# Side-chain replacements in an antibody Fv against a helix-turn-helix protein

The target was a helix-turn-helix protein from Paenibacillaceae, or possibly one domain of it. All structures and effects on binding were computed, not measured.

Target sequence: MKSWSEKKKELKSIDPKRMNELEAVAQLVNAIHQRRVELGWTQKELAVKVGLHQESIARIENGGSIPRLDTVFKLALALGMKLSLHGMEEAASASVG

Starting Fv: VH: QVQLVQSGAEVKKPGASVKVSCKAFGYTFTNYFIHWVRQAPGQGLEWVGWINISNGNTNYAQKFQGRVTMTRDTSISTAYMELSRLRSDDTAVYYCARHDVDDEGKEIWGQGTMVTVSS VL: DIQMTQSPSSVSASVGDRVTIACRASESIYILLNWYQQRPGKAPQLLIYAADFLQSGVPSRFSGSGSGTDFTLTINSLQPEDFATYYCQQLVRYPSTFGGGTKLEIK

A model of the two together, with the target as the first chain:
Amino acid sequence: MKSWSEKKKELKSIDPKRMNELEAVAQLVNAIHQRRVELGWTQKELAVKVGLHQESIARIENGGSIPRLDTVFKLALALGMKLSLHGMEEAASASVG
Amino acid sequence: QVQLVQSGAEVKKPGASVKVSCKAFGYTFTNYFIHWVRQAPGQGLEWVGWINISNGNTNYAQKFQGRVTMTRDTSISTAYMELSRLRSDDTAVYYCARHDVDDEGKEIWGQGTMVTVSS
Amino acid sequence: DIQMTQSPSSVSASVGDRVTIACRASESIYILLNWYQQRPGKAPQLLIYAADFLQSGVPSRFSGSGSGTDFTLTINSLQPEDFATYYCQQLVRYPSTFGGGTKLEIK
């Protein structure tokens, strides 16, 4: 069992670039989770619609696995979401900011 | 089990505001959305908006933007919808509805609140 | 806004009949469609969500089908308690618009 000290040491050793990637994935997964809750669907019901096991949805939503991009796309489509990419903040911020 | 009970009927004059409450009884979950839907007499259903009870975020239909405010008080398990600058065409029954993902996604509706706007 | 068109606007049928109600969206809504039943003087009740999932407690004589823009609610072997108005609702884009309703009258 890892102590809080040991977990803290692991966090310090994490590559900042990897941390940014994990943060982006977490935001995406959270958006998927919030949309499922908004629709009033259970994890099982979402899994049926996308052809996955309920366990896979549970692991994705609680951070137990990083989903493949095609899995993210299937989830997004089933939930009526659209995936899009935007340029860096200068292209996205027409505002002074 | 879970029941949504709304405040009583209201009669208002044009230009006034109304605040409808929607209180959850029985078994309460913390991660849910409350949707508000209205129905004018003899007419169909019209979506007004939702509030996320967890964080207070809202989403309103454009036609109500600037006139509707949805809030919640989690300490008494109550959601509110306030509609301002009332017009006669706001006369309707206003429903709150809740999706309950922890109870196999059951959707629960309040009994409705009649709001009558007349001069 | 996504327009939801229901047909027919009303239908009369006998107990035991098979009734089909259509709902068409003005653009693709994938499977994000709910069906509601509203009995006179009552709040609406969810029947079907995600186009074809039955809400808990809904009789198996109700079924939904469709994806994209065209959706169908079917009642097999109509019962007297099915006298109501039926609404579809899209949930893909806000405002989460409803169809105009279909009034089902039992002969």

Numbering is sequential along each chain. H: and L: mark the binder's heavy and light chains; unprefixed residues belong to the target.

The starting Fv sat across the Gly40–Trp41 loop and its flanking helices. The heavy chain covered Gln34 and Val37 through Gly40, with H:Trp50 and L:Tyr94 both hydrogen bonding to Glu38. The light chain lay against Leu39, Trp41, Glu45 and Lys49, and reached Leu79 and Gly80.

## 1. H:W50Y/L:A50W

H:Trp50 had packed against Glu38 and hydrogen bonded to it, while L:Ala50 touched Trp41 and bonded to Lys49 through its own backbone. The variant was a far poorer predicted binder and could not be placed reliably. Crowding at L:50 or a shorter reach at H:50 could have been responsible.

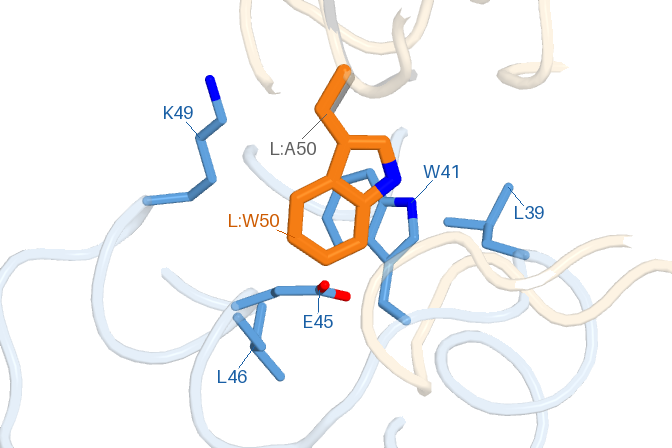
L:A50W overlaid on the earlier pose near target Trp41 and Lys49, with the old side chain gray, the new orange and the target blue. Each close-up shows one of several predicted models, with close polar atoms joined by dashes; a bond that most other predictions lack is treated as absent in the text.

## 2. H:H99N/H:V101I

In CDR-H3, H:His99 had hydrogen bonded to the Leu39 backbone and touched Gly40, and H:Val101 rested on Val37 and Gly40. The modelled interaction got weaker. No dependable pose emerged; asparagine may have fallen short of the backbone, but the two effects were not separable here.

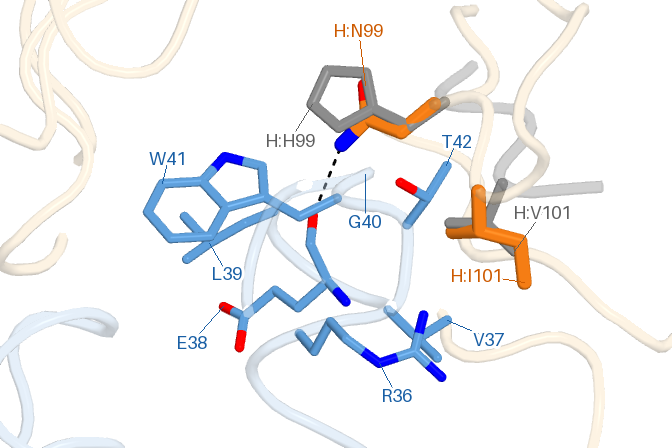
H:H99N/H:V101I beside target Val37, Leu39 and Gly40.

## 3. L:A50F/L:D52N

Both positions lay in CDR-L2, where L:Ala50 had met Trp41 and L:Asp52 formed a salt bridge with Lys49. The calculation strongly disfavored the pair and left the pose uncertain. Added bulk and the lost negative charge were both plausible causes.

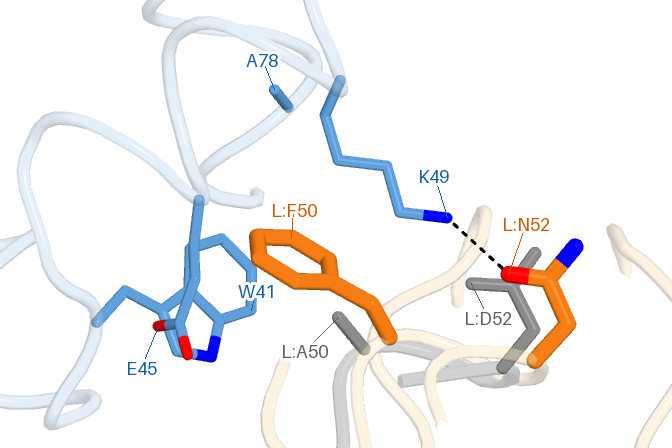
L:A50F/L:D52N near target Trp41 and Lys49.

## 4. L:L91D

L:Leu91 of CDR-L3 had leaned on Leu39, its backbone bonded to Arg35. This variant was predicted to bind more weakly. Its contacts were unresolved, but a carboxylate beside Leu39 would probably have shed water with little in return.

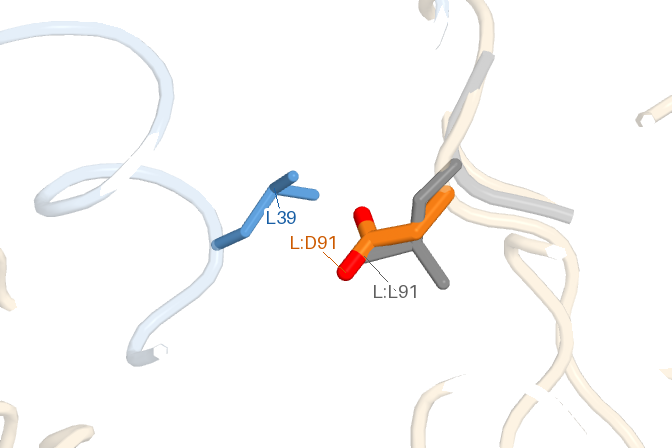
L:L91D next to target Leu39.

## 5. H:H99K/L:I31F

These replacements removed H:His99, the partner of the Leu39 backbone, and CDR-L1's L:Ile31, which had touched Lys49. The result was a better predicted binder and became the running best. H:Lys99 lay on Gly40 without the hydrogen bond, while L:Phe31 reached Trp41, Lys49 and Ala78. The ring's wider coverage may have helped, though neither replacement was tried alone.

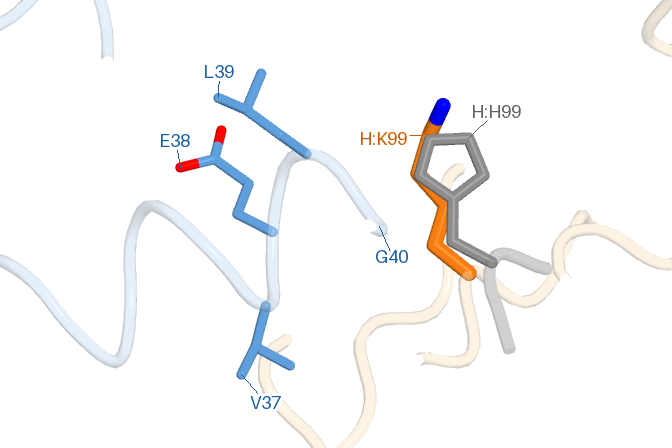
H:H99K beside target Leu39 and Gly40.

## 6. L:Y49N/L:Y94H

Framework residue L:Tyr49 had packed against Trp41 and Glu45, hydrogen bonding to the latter; L:Tyr94 in CDR-L3 both touched and bonded to Glu38. The modelled interaction got stronger, and both replacements were kept. L:Asn49 bonded to Trp41, Glu45 and the Gly40 backbone, and L:His94 retained the Glu38 bond. H:Val101 gained Trp41, and L:Val92 traded Gly80 packing for a backbone bond to Arg35. The compact amide plausibly suited the loop's polar groups, although credit belonged to the pair.

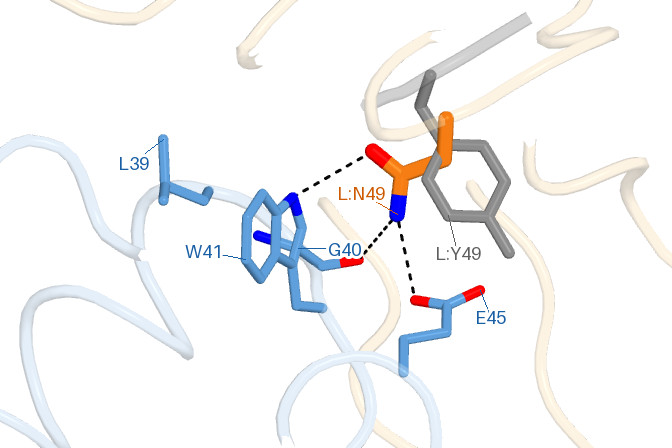
L:Y49N among target Gly40, Trp41 and Glu45.

## 7. H:N52Y/H:V101P

H:Asn52 in CDR-H2 had hydrogen bonded to Gln34, and H:Val101 covered Val37, Gly40 and Trp41. The variant was disfavored by the calculation. H:Tyr52 merely rested on Gln34, H:Pro101 kept only Val37, and H:His35 lost a bond to the Glu38 backbone. These losses apparently outweighed L:Tyr30's added contact with Leu77.

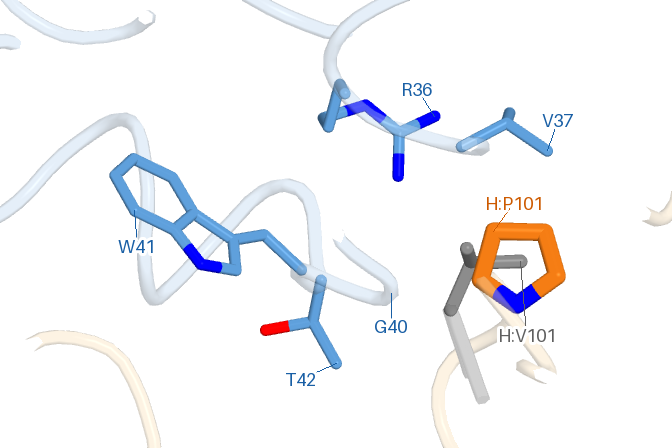
H:V101P near target Val37, Gly40 and Trp41.

## 8. H:D103A/L:D52K

H:Asp103 in CDR-H3 had only grazed Thr42, Lys44 and Gln54, whereas L:Asp52 paired with Lys49. Predicted binding became much weaker, with no trustworthy pose. Turning a salt bridge into repulsion between lysines seemed the likelier cause.

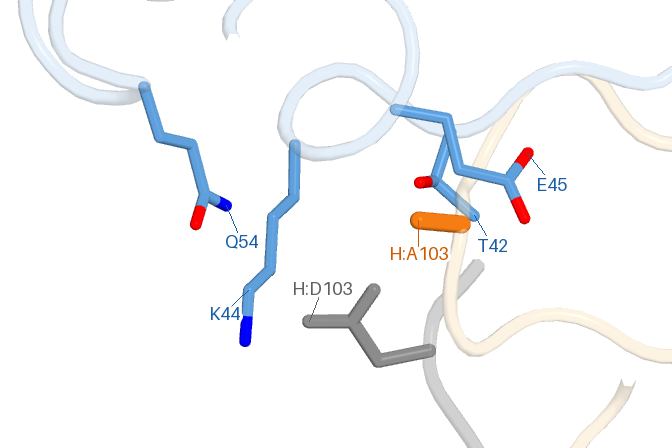
H:D103A overlaid on the earlier pose near target Thr42, Lys44 and Gln54.

## 9. L:A50W

L:Ala50, which had sat against Trp41 with its backbone bonded to Lys49, was now replaced alone. This gave a far poorer predicted binder. The indole touched Trp41, Glu45, Leu46, Lys49 and Ala78, and H:Asp103 engaged Thr42 and Lys44. However, the backbone bond disappeared, H:Val101 left Trp41 and L:Phe31 left Lys49. The large ring probably made its contacts by pushing its neighbors out of register.

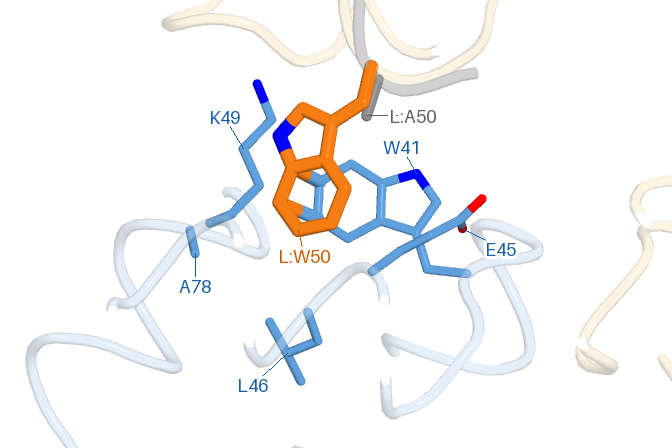
L:A50W among target Trp41, Glu45, Leu46 and Lys49.

## 10. L:F53I

L:Phe53 in CDR-L2 had lain along Glu45, Val48 and Lys49. The modelled interaction was essentially unchanged, and the running best stood. L:Ile53 kept Glu45 and Lys49 but missed Val48, and H:Lys99 slipped off Leu39, suggesting that those lost contacts contributed little.

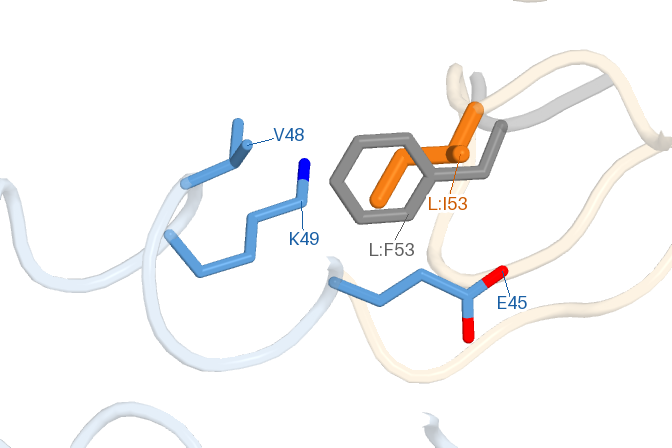
L:F53I along target Glu45, Val48 and Lys49.

## 11. H:D100Y/H:D103G

H:Asp100 had brushed Gly40 and Trp41, and H:Asp103 had skimmed Thr42, Lys44 and Gln54. The variant was predicted to bind about as tightly and was not kept. H:Tyr100 met Thr42, H:Gly103 made no lasting contact, and H:Val101 lost Gly40 and Trp41. Gains and losses may have cancelled.

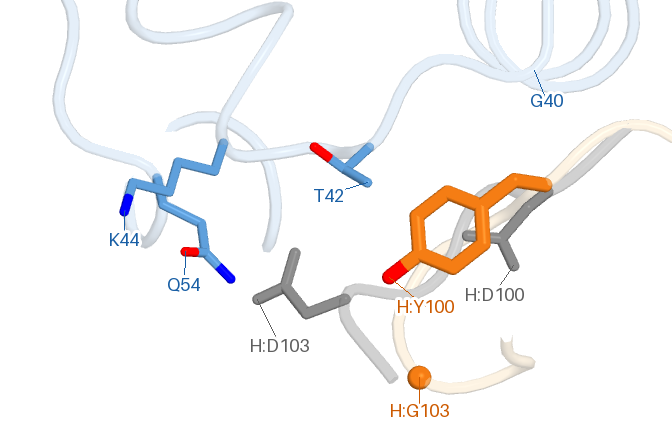
H:D100Y/H:D103G near target Gly40, Thr42 and Lys44.

## 12. H:Y32K/L:F31R

H:Tyr32 in CDR-H1 had scarcely reached Val37, while L:Phe31 covered Trp41, Lys49 and Ala78. The calculation disfavored this pair. H:Lys32 stayed marginal, L:Arg31 found no stable partner, and L:Asn49 lost its Trp41 bond. Arginine was probably repelled by Lys49.

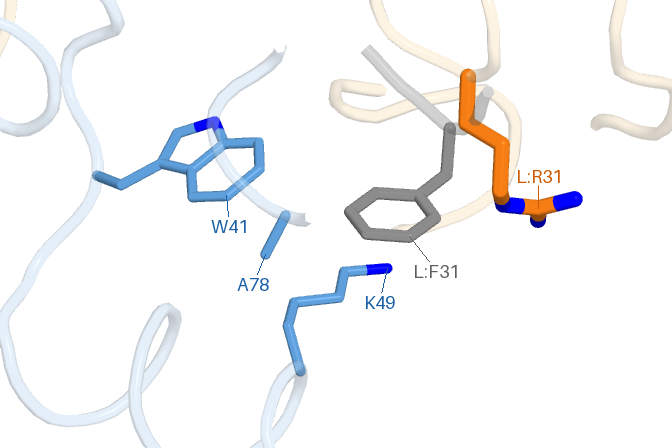
L:F31R near target Trp41, Lys49 and Ala78.

## 13. H:D103Y/L:L32F

H:Asp103 had been peripheral, but CDR-L1's L:Leu32 nestled among Leu39, Trp41, Leu79 and Gly80. The modelled interaction got much weaker, and no reliable placement was found. Phenylalanine may have overfilled that hydrophobic patch, though the tyrosine could also have interfered.

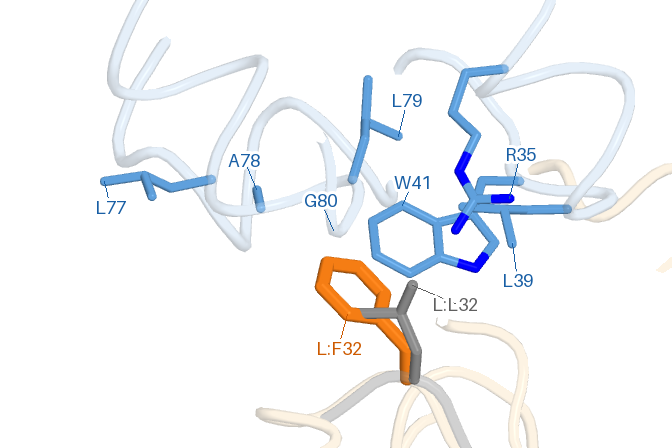
L:L32F overlaid on the earlier pose among target Leu39, Trp41 and Leu79.

## 14. H:F33N/H:V101Q

H:Phe33 in CDR-H1 had covered Val37 and Glu38, and H:Val101 met Val37, Gly40 and Trp41. The variant was predicted to bind far more weakly. Its pose was uncertain, but two polar amides presumably deprived Val37 of its nonpolar cover.

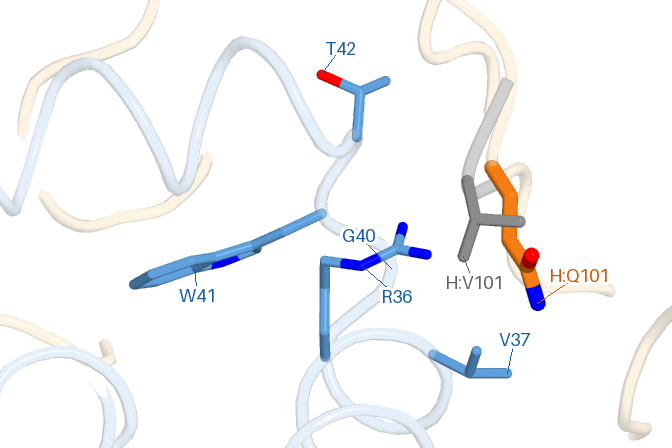
H:V101Q beside target Val37, Gly40 and Trp41.

## 15. H:D102S/L:V92F

H:Asp102 had lightly touched Thr42, and the L:Val92 backbone had bonded to Arg35. A poorer predicted binder resulted. H:Ser102 remained marginal, and L:Phe92 kept the bond while adding Gly80, so the contacts did not explain the decline.

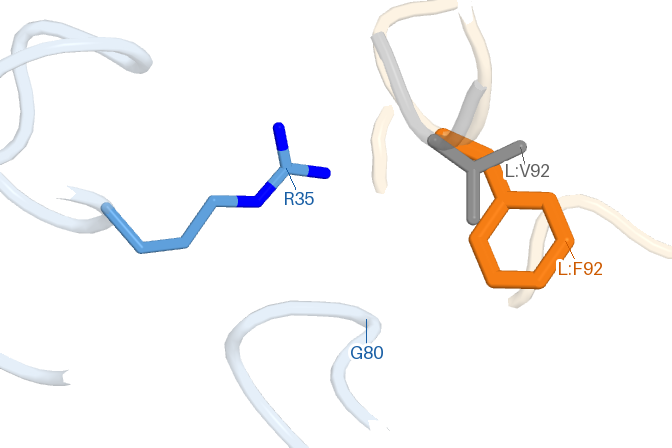
L:V92F near target Arg35 and Gly80.

## 16. H:K99F

In the running best, H:Lys99 had stretched along Leu39 and Gly40. Its replacement weakened the modelled interaction. H:Phe99 touched only Gly40, and L:Asn49 lost its Trp41 bond, although L:Tyr30 gained Gly80. A rigid ring perhaps followed the loop less well than a long, flexible chain.

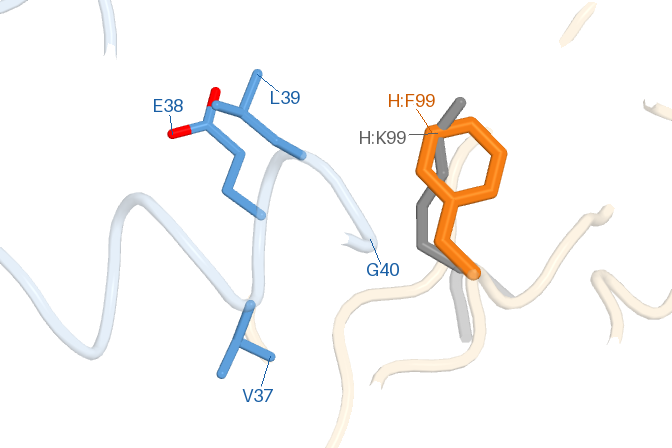
H:K99F beside target Leu39 and Gly40.

## 17. H:V101I

H:Val101, in contact with Val37, Gly40 and Trp41, was enlarged by one carbon. The calculation favored this variant, which became the running best. H:Ile101 touched just Val37 and Gly40, so no new partner explained the gain; a snugger fit on Val37 was possible. In hindsight, H:H99N was the likelier liability in variant 2, though the background differed.

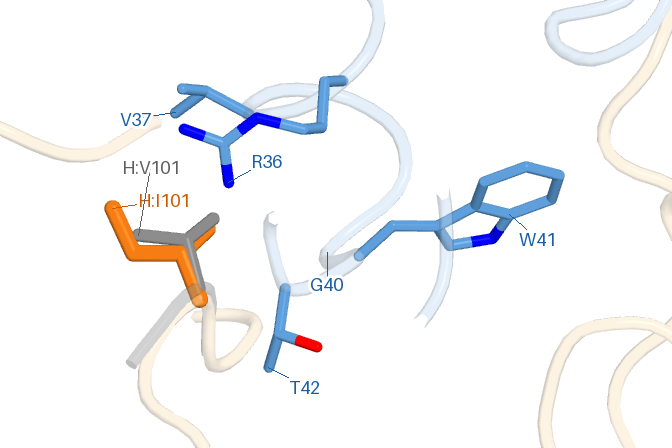
H:V101I near target Val37, Gly40 and Trp41.

## 18. L:F31D/L:L32I

L:Phe31 had spanned Trp41, Lys49 and Ala78, and L:Leu32 now touched Leu39, Leu79 and Gly80. The variant was predicted to bind more tightly and was kept. L:Asp31 formed a salt bridge with Lys49, and L:Ile32 settled against Leu39, Trp41 and Leu79. H:Ile101 lost Gly40, and L:Leu91 lost Arg35 and Leu39. The charge pair, the reshaped packing or both presumably outweighed those losses.

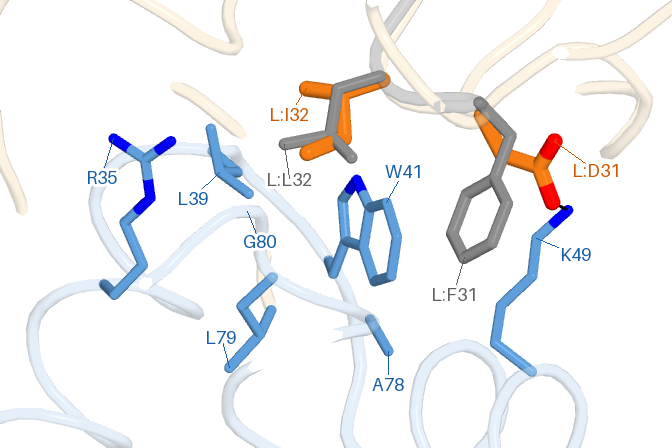
L:F31D/L:L32I among target Leu39, Trp41, Lys49 and Leu79.

## The final design and what the target wants

Variant 18 was the overall best, a far better predicted binder than the start, with a confidently modelled interface. It carried H:H99K/H:V101I and L:I31D/L:L32I/L:Y49N/L:Y94H.

Final Fv: VH: QVQLVQSGAEVKKPGASVKVSCKAFGYTFTNYFIHWVRQAPGQGLEWVGWINISNGNTNYAQKFQGRVTMTRDTSISTAYMELSRLRSDDTAVYYCARKDIDDEGKEIWGQGTMVTVSS VL: DIQMTQSPSSVSASVGDRVTIACRASESIYDILNWYQQRPGKAPQLLINAADFLQSGVPSRFSGSGSGTDFTLTINSLQPEDFATYYCQQLVRHPSTFGGGTKLEIK

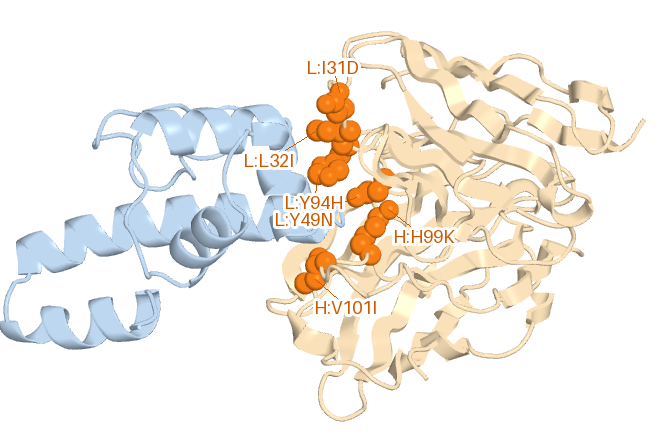
The final complex, with the target pale blue, the binder pale orange and side chains that differ from the start as orange spheres.

The predictions favored acidic residues around Lys49, at L:31 and L:52, and branched aliphatic ones on the nonpolar patches: L:Ile32 on Leu39, Trp41 and Leu79, and H:Ile101 on Val37 alongside aromatic H:Phe33. At the Gly40–Trp41 loop they preferred flexible H:Lys99, compact polar L:Asn49 and small L:Ala50. The favored design also offered hydrogen bonds to Glu38 from H:His35, H:Trp50 and L:His94, and to Gln34 from H:Asn52. L:53 tolerated isoleucine, and H:100 and H:103 tolerated one joint change.

The calculation argued most directly against bulk at L:50, aspartate at L:91 and phenylalanine at H:99, each tested alone. Paired replacements suggested also avoiding positive charge facing Lys49, an aromatic ring at L:32 and polar side chains over Val37.